# Nanobody variants against the ATP synthase epsilon chain

The target is the ATP synthase epsilon chain from Planctomycetota.

Target sequence: MAGLRCIVVTPERKVLEETADAVTVPLPDGELGIYPLHAPLIGRLGAGELRVRQGEKLRRFYVEGGFVEVLNDVVSVVTTRALTVRELAPDVLHQQLEQVIQTRAAGDEAIAERNAQAARLRAMLRIARRGE

Starting nanobody, numbered sequentially like the target: QVQLVESGGGLVQAGGSLRLSCAASGFTSKILVMGWYRQAPGKQRELVAAISKDGNTLYADFVKGRFTISRGNAKNTVYLQMNSLSVEDTAVYYCATLAEDRGTSDFDLYWGQGTQVTVSS

All structures and effects on binding described here are computed, not measured.

## 1. Leu58Phe

Leu58Phe, in the binder's CDR2, scores below the starting design, which serves as the first reference. Leu58 rests against Ile42, Gly43 and Phe67, all in strands of the target. With phenylalanine, the model cannot place the binder reliably. Both side chains are hydrophobic, so the ring's size or shape is the likelier difficulty.

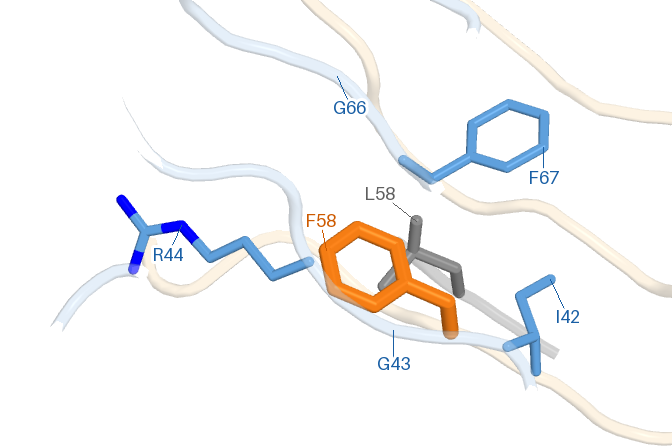
Leu58Phe beside target Ile42, Gly43 and Phe67, with the old side chain in gray, the new one in orange and target residues in blue. Each close-up shows one of several predicted models, with close polar atoms joined by dashes; the text goes by what most predictions agree on, which may be fewer bonds.

## 2. Ser52Tyr

Ser52Tyr is predicted to be strongly deleterious. The small CDR2 serine lies against target Glu69, and the variant has no dependable binding geometry. Tyrosine retains a hydroxyl but carries it on a long, rigid side chain, for which there may be no room.

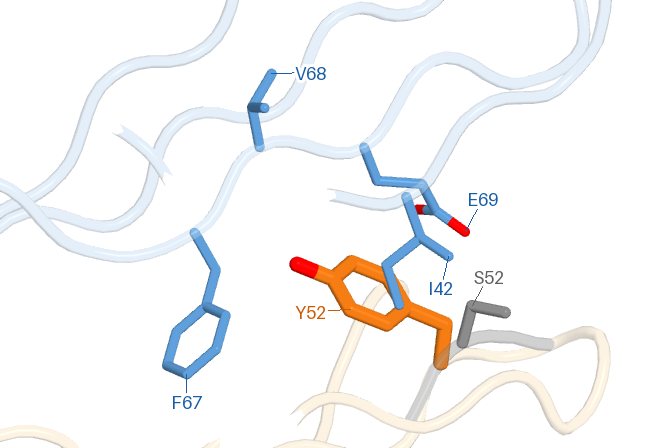
Ser52Tyr with target Ile42, Phe67 and Glu69.

## 3. Leu32Lys/Val33Gln/Ser52His

Leu32Lys/Val33Gln/Ser52His scores far below the reference. In CDR1, Leu32 only grazes the target, whereas Val33 sits against target Phe67 and Glu69; binder Ser52 also meets Glu69. The new complex is too uncertain to interpret. A polar group beside Phe67 or a ring at position 52 could be unfavorable, but the effects cannot be separated.

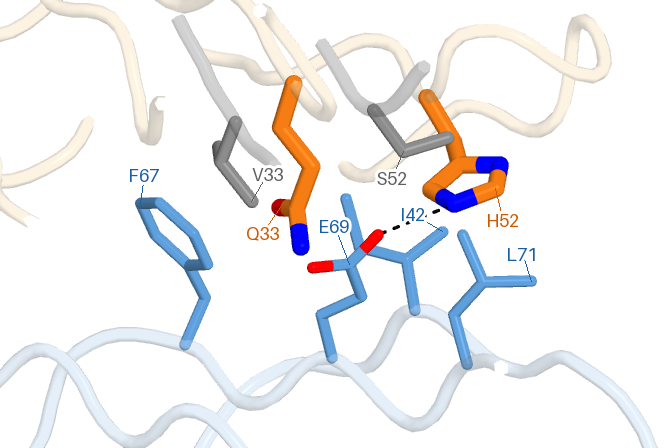
Val33Gln and Ser52His with target Ile42, Phe67, Glu69 and Leu71.

## 4. Leu32Asn/Ser105Val/Phe107Gly

By the model, Leu32Asn/Ser105Val/Phe107Gly is much less likely to bind. In the reference CDR3, Phe107 lies across target Arg5, Ile7 and Glu17 and makes backbone hydrogen bonds to Lys14 and Glu17, while binder Ser105 makes one to Arg5. The variant's placement is unresolved. Glycine removes the aromatic surface and loosens the backbone, a plausible cause that this combination does not isolate.

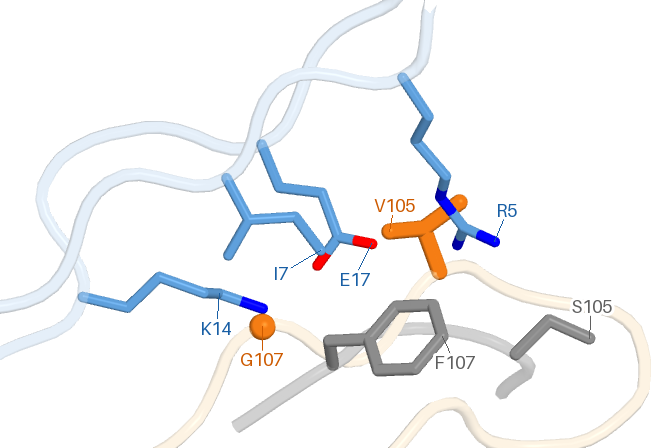
Phe107Gly and Ser105Val, laid onto the reference pose, with target Arg5, Ile7, Lys14 and Glu17.

## 5. Ser52Gly/Tyr59Ile/Ser105Glu

Ser52Gly/Tyr59Ile/Ser105Glu is predicted to be neutral. Gly52 only brushes target Ile42 and Glu69, and positions 59 and 105 lose their backbone hydrogen bonds to target Arg44 and Arg5, respectively. Binder Lys53 gains a backbone hydrogen bond to Glu69, while binder Asp54 brings a like charge near that glutamate. These changes may offset one another, or each may matter little.

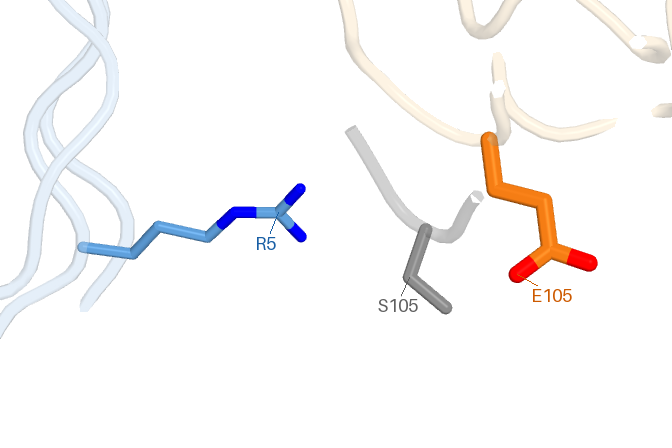
Ser105Glu beside target Arg5.

## 6. Leu32Asn

On its own, Leu32Asn scores about level with the reference. Leucine's glancing contacts with target Ile7, Glu69, Val74 and Ser76 give way to a hydrogen bond to Glu69, and binder Tyr59 loses its backbone bond to target Arg44. A new hydrogen bond often yields little because both partners must first give up water.

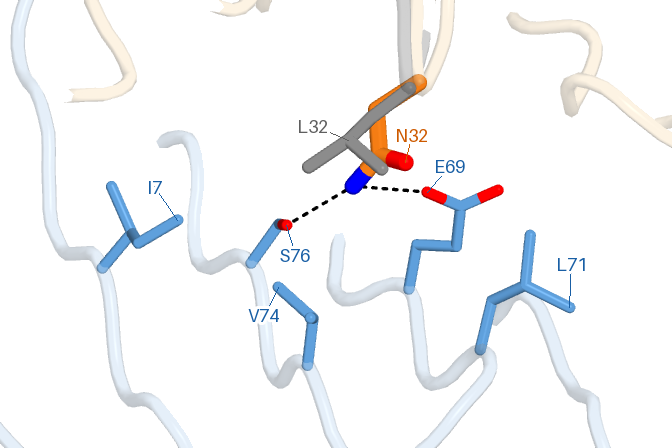
Leu32Asn among target Ile7, Glu69, Val74 and Ser76.

## 7. Thr57Phe/Leu98Met/Ser105Pro

The prediction for Thr57Phe/Leu98Met/Ser105Pro is strongly deleterious. In the reference, Thr57 skims target Ile42, Leu98 meets target Ser76, and Ser105 has its backbone bond to target Arg5. No trustworthy arrangement emerges for the variant. Proline restricts the backbone and could distort CDR3, although either accompanying mutation could also be responsible.

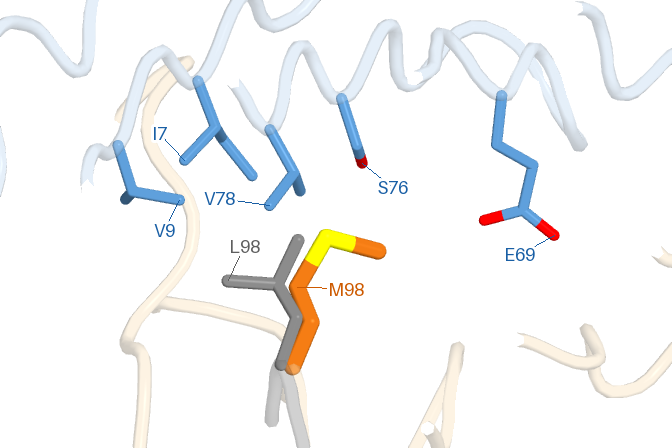
Leu98Met, laid onto the reference pose, with target Val9, Ser76 and Val78.

## 8. Leu58Ala

Leu58Ala leaves the design about as likely to bind, by the model. Alanine keeps the contact with target Gly43 but no longer reaches Ile42 or Phe67. Binder Leu47 gains contact with target Gly66, and the Tyr59 backbone bond disappears. Leucine's extra carbons apparently bring little net benefit, and the starting design remains the reference.

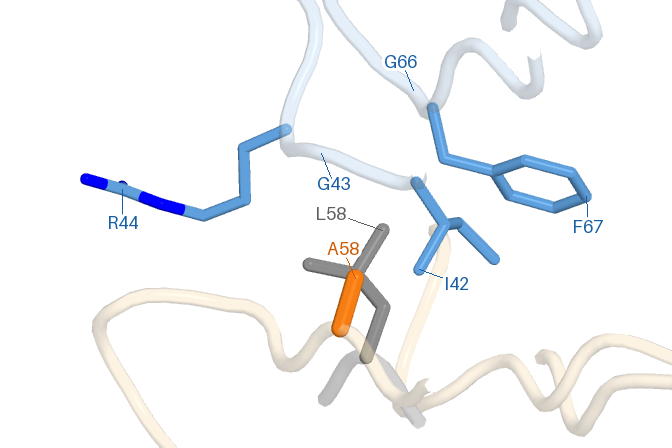
Leu58Ala with target Ile42, Gly43, Gly66 and Phe67.

## 9. Leu32Asn/Asn56Gly/Leu58Val

Leu32Asn/Asn56Gly/Leu58Val scores above the starting design and becomes the reference. Val58 keeps leucine's contacts with target Ile42, Gly43 and Phe67 and adds Arg44, while Asn32 and Gly56 touch the target only lightly. Elsewhere, binder Ser52 settles against target Ile42, Glu100 forms a salt bridge with target Arg5, and Phe107 reaches target Val74. Compact, branched valine may suit these strands, but this variant alone cannot assign the credit.

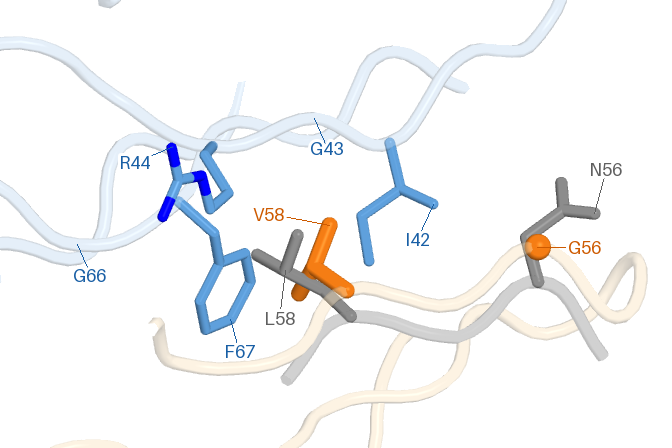
Leu58Val and Asn56Gly with target Ile42, Gly43, Arg44 and Phe67.

## 10. Ala50Phe

Ala50Phe is predicted to be beneficial and is carried forward. Both residues at this CDR2 position contact target Phe67, but a ring offers that aromatic side chain much more nonpolar surface than a methyl group does, which probably helps. CDR3 contacts also change: Asp106 gains a salt bridge with target Lys14, and Phe107 loses its backbone bond to target Glu17.

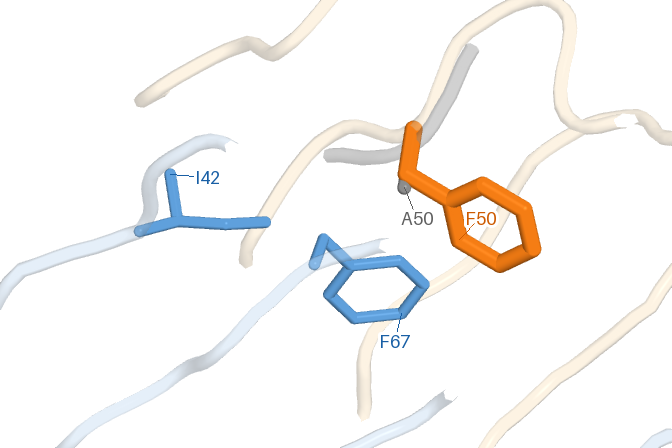
Ala50Phe beside target Ile42 and Phe67.

## 11. Ser52Asn/Val58Ser/Phe107Leu

Against the new reference, Ser52Asn/Val58Ser/Phe107Leu is predicted to be strongly deleterious. Asn52 still meets target Ile42, but Ser58 makes only faint contact where valine fitted closely. Leu107 keeps target Ile7 and the backbone bond to Lys14 while losing Arg5. The salt bridge to Lys14 passes from binder Asp106 to Asp108, and the Tyr59 bond is lost. Reduced packing at positions 58 and 107 is a reasonable explanation, with their shares unknown.

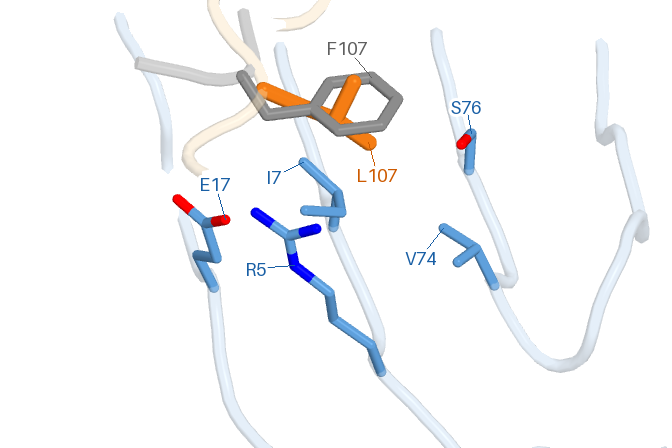
Phe107Leu with target Arg5, Ile7 and Glu17.

## 12. Val58Leu

Val58Leu, which restores the starting residue, scores far below the reference. Leucine touches target Arg44 and Phe67 but gives up valine's contacts with Ile42 and Gly43, and binder Asp106 loses its salt bridge. This single mutation shows that valine matters to the prediction in the present background, perhaps because its shorter side chain lets CDR2 sit closer to the strand.

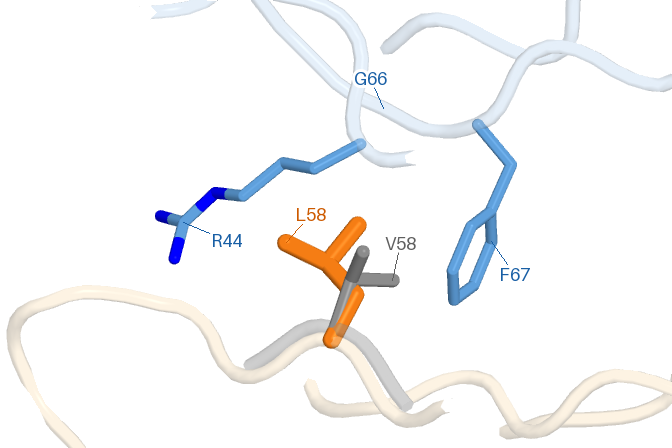
Val58Leu, with the reference binder laid onto the new pose, beside target Arg44, Gly66 and Phe67.

## 13. Gly56Met

With Gly56Met, the model finds the nanobody less likely to bind. Glycine hardly reaches target Ile42, whereas methionine extends to Pro40 and Leu41. However, binder Ser52 loses its contact with Ile42, and Tyr59 its backbone bond to target Arg44. The added surface may come at the expense of the fit of neighboring CDR2 residues.

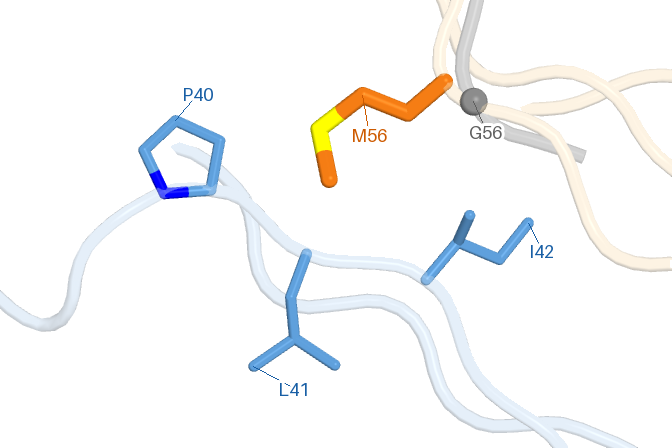
Gly56Met with target Pro40, Leu41 and Ile42.

## 14. Leu109Phe

Leu109Phe, in CDR3, is predicted to be deleterious. Leucine rests on target Val9, and phenylalanine keeps that contact while adding Val78. The contacts do not explain the decline, since the ring is chemically compatible with both valines.

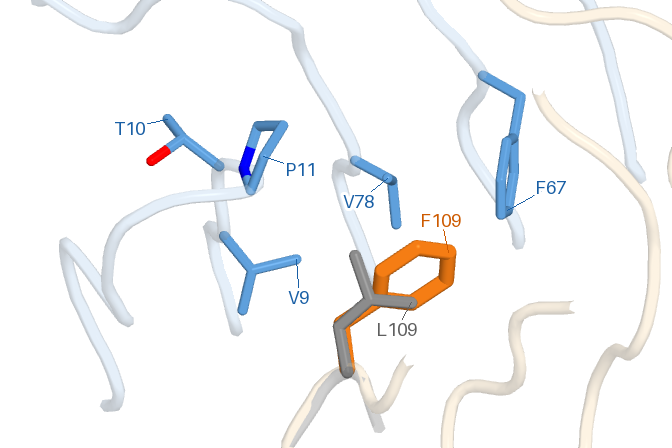
Leu109Phe with target Val9, Pro11 and Val78.

## 15. Ser52Asn

Ser52Asn alone is predicted to be neutral, and serine is retained. Asparagine lies against target Ile42 as serine does, and binder Asn32 gains contact with target Leu71. Position 52 thus appears to accept a modest increase in size, which points to the mutations at 58 and 107 as the likelier burden in variant 11.

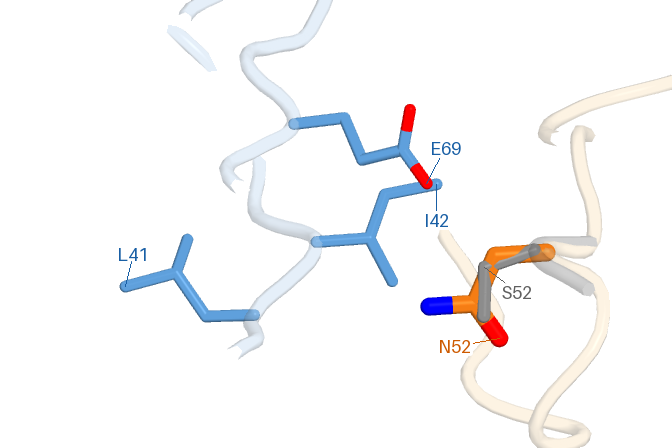
Ser52Asn with target Leu41, Ile42 and Glu69.

## 16. Phe50Tyr

Phe50Tyr scores below the reference. The ring still meets target Phe67, but binder Tyr59 loses its backbone bond to target Arg44. Neutral variants also lose that bond, so a likelier cost is placing a hydroxyl in nonpolar surroundings without a hydrogen-bonding partner.

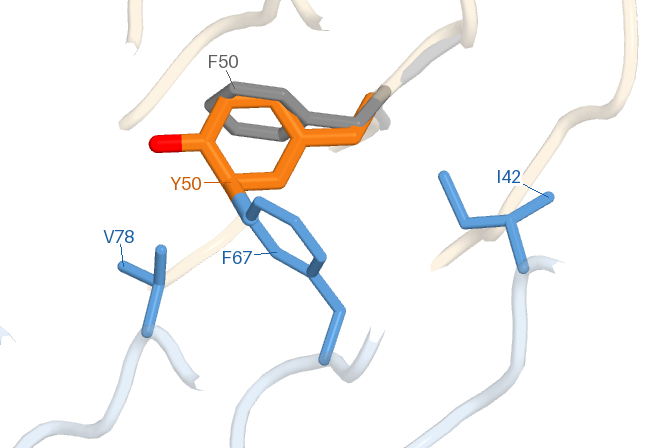
Phe50Tyr among target Ile42, Phe67 and Val78.

## 17. Val58Ala

Val58Ala makes binding much less likely, by the model. Alanine retains only target Gly43, abandoning Ile42 and Phe67. Binder Ser52 also leaves Ile42 and the Asp106 salt bridge breaks, although Phe107 regains its backbone bond to target Glu17. The result agrees with the neutral Leu58Ala if alanine is too small and leucine poorly shaped, so that both fall short of valine.

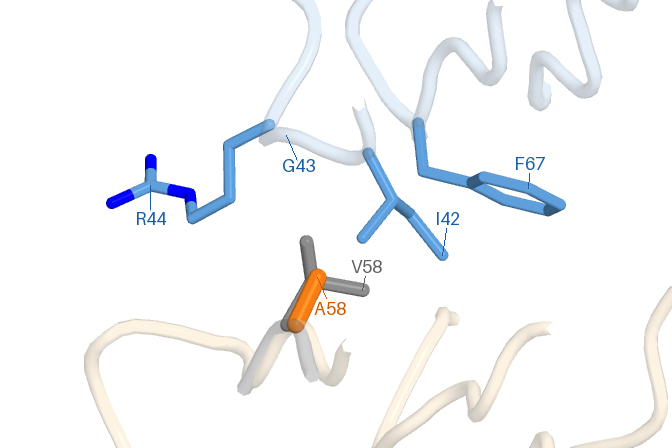
Val58Ala with target Ile42, Gly43, Arg44 and Phe67.

## 18. Asp54Leu

Asp54Leu scores above the reference and is kept. The CDR2 aspartate makes only marginal contact with target Pro40, in a loop, and Leu71, in a strand, whereas leucine nestles against both. A hydrocarbon side chain probably suits this nonpolar pair better than a carboxylate, which is costly to remove from water.

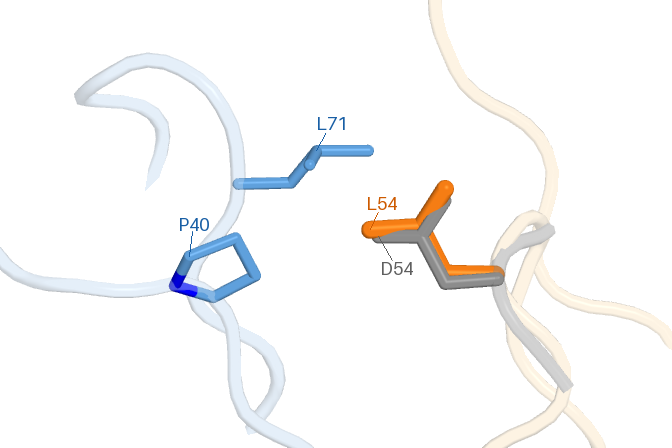
Asp54Leu beside target Pro40 and Leu71.

## The resulting design and the target's preferences

The best design overall is variant 18, which carries Leu32Asn/Ala50Phe/Asp54Leu/Asn56Gly/Leu58Val. It scores far above the starting design, and its interface is predicted with confidence.

Final sequence: QVQLVESGGGLVQAGGSLRLSCAASGFTSKINVMGWYRQAPGKQRELVAFISKLGGTVYADFVKGRFTISRGNAKNTVYLQMNSLSVEDTAVYYCATLAEDRGTSDFDLYWGQGTQVTVSS

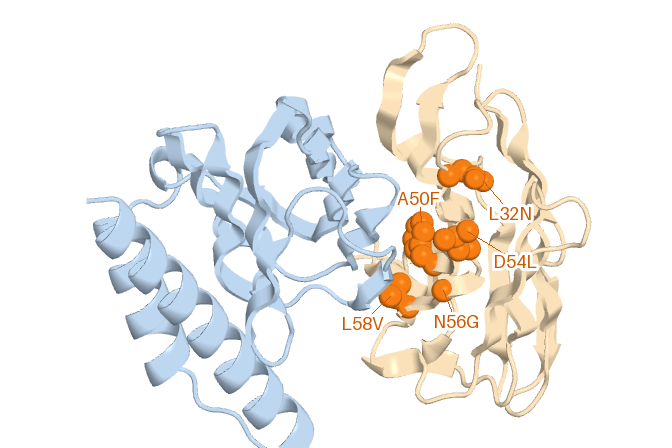
The whole final complex, with the target in pale blue, the binder in pale orange and side chains that differ from the start as orange spheres.

The predictions favor closely fitted nonpolar side chains around target Phe67, Ile42 and Leu71. Binder position 50 does best with phenylalanine, which joins Val33 and Leu47 against Phe67. Position 58 prefers valine, spanning target Ile42, Gly43, Arg44 and Phe67, and position 54 prefers leucine to aspartate beside target Pro40 and Leu71. Serine or asparagine suits position 52, and glycine is preferred to methionine at 56. Asn32 shows no benefit on its own.

On the target's N-terminal segment, the favored design keeps Phe107 against Ile7, Leu109 against Val9, and framework Tyr37 and Trp111 against Pro11. The case for Phe107 rests on its contacts and on combined mutations only. Salt bridges from binder Asp61 to target Arg44 and from binder Asp106 to target Lys14 accompany this packing, though neither aspartate is tested directly.

The predictions disfavor a bulky ring at 52, a ring hydroxyl at 50, phenylalanine at 109, and the larger or smaller replacements tried for Val58. Reaching more of the target is not sufficient, as Met56 and Phe109 show: the favored side chains appear to match the local surface in size and shape as well as polarity.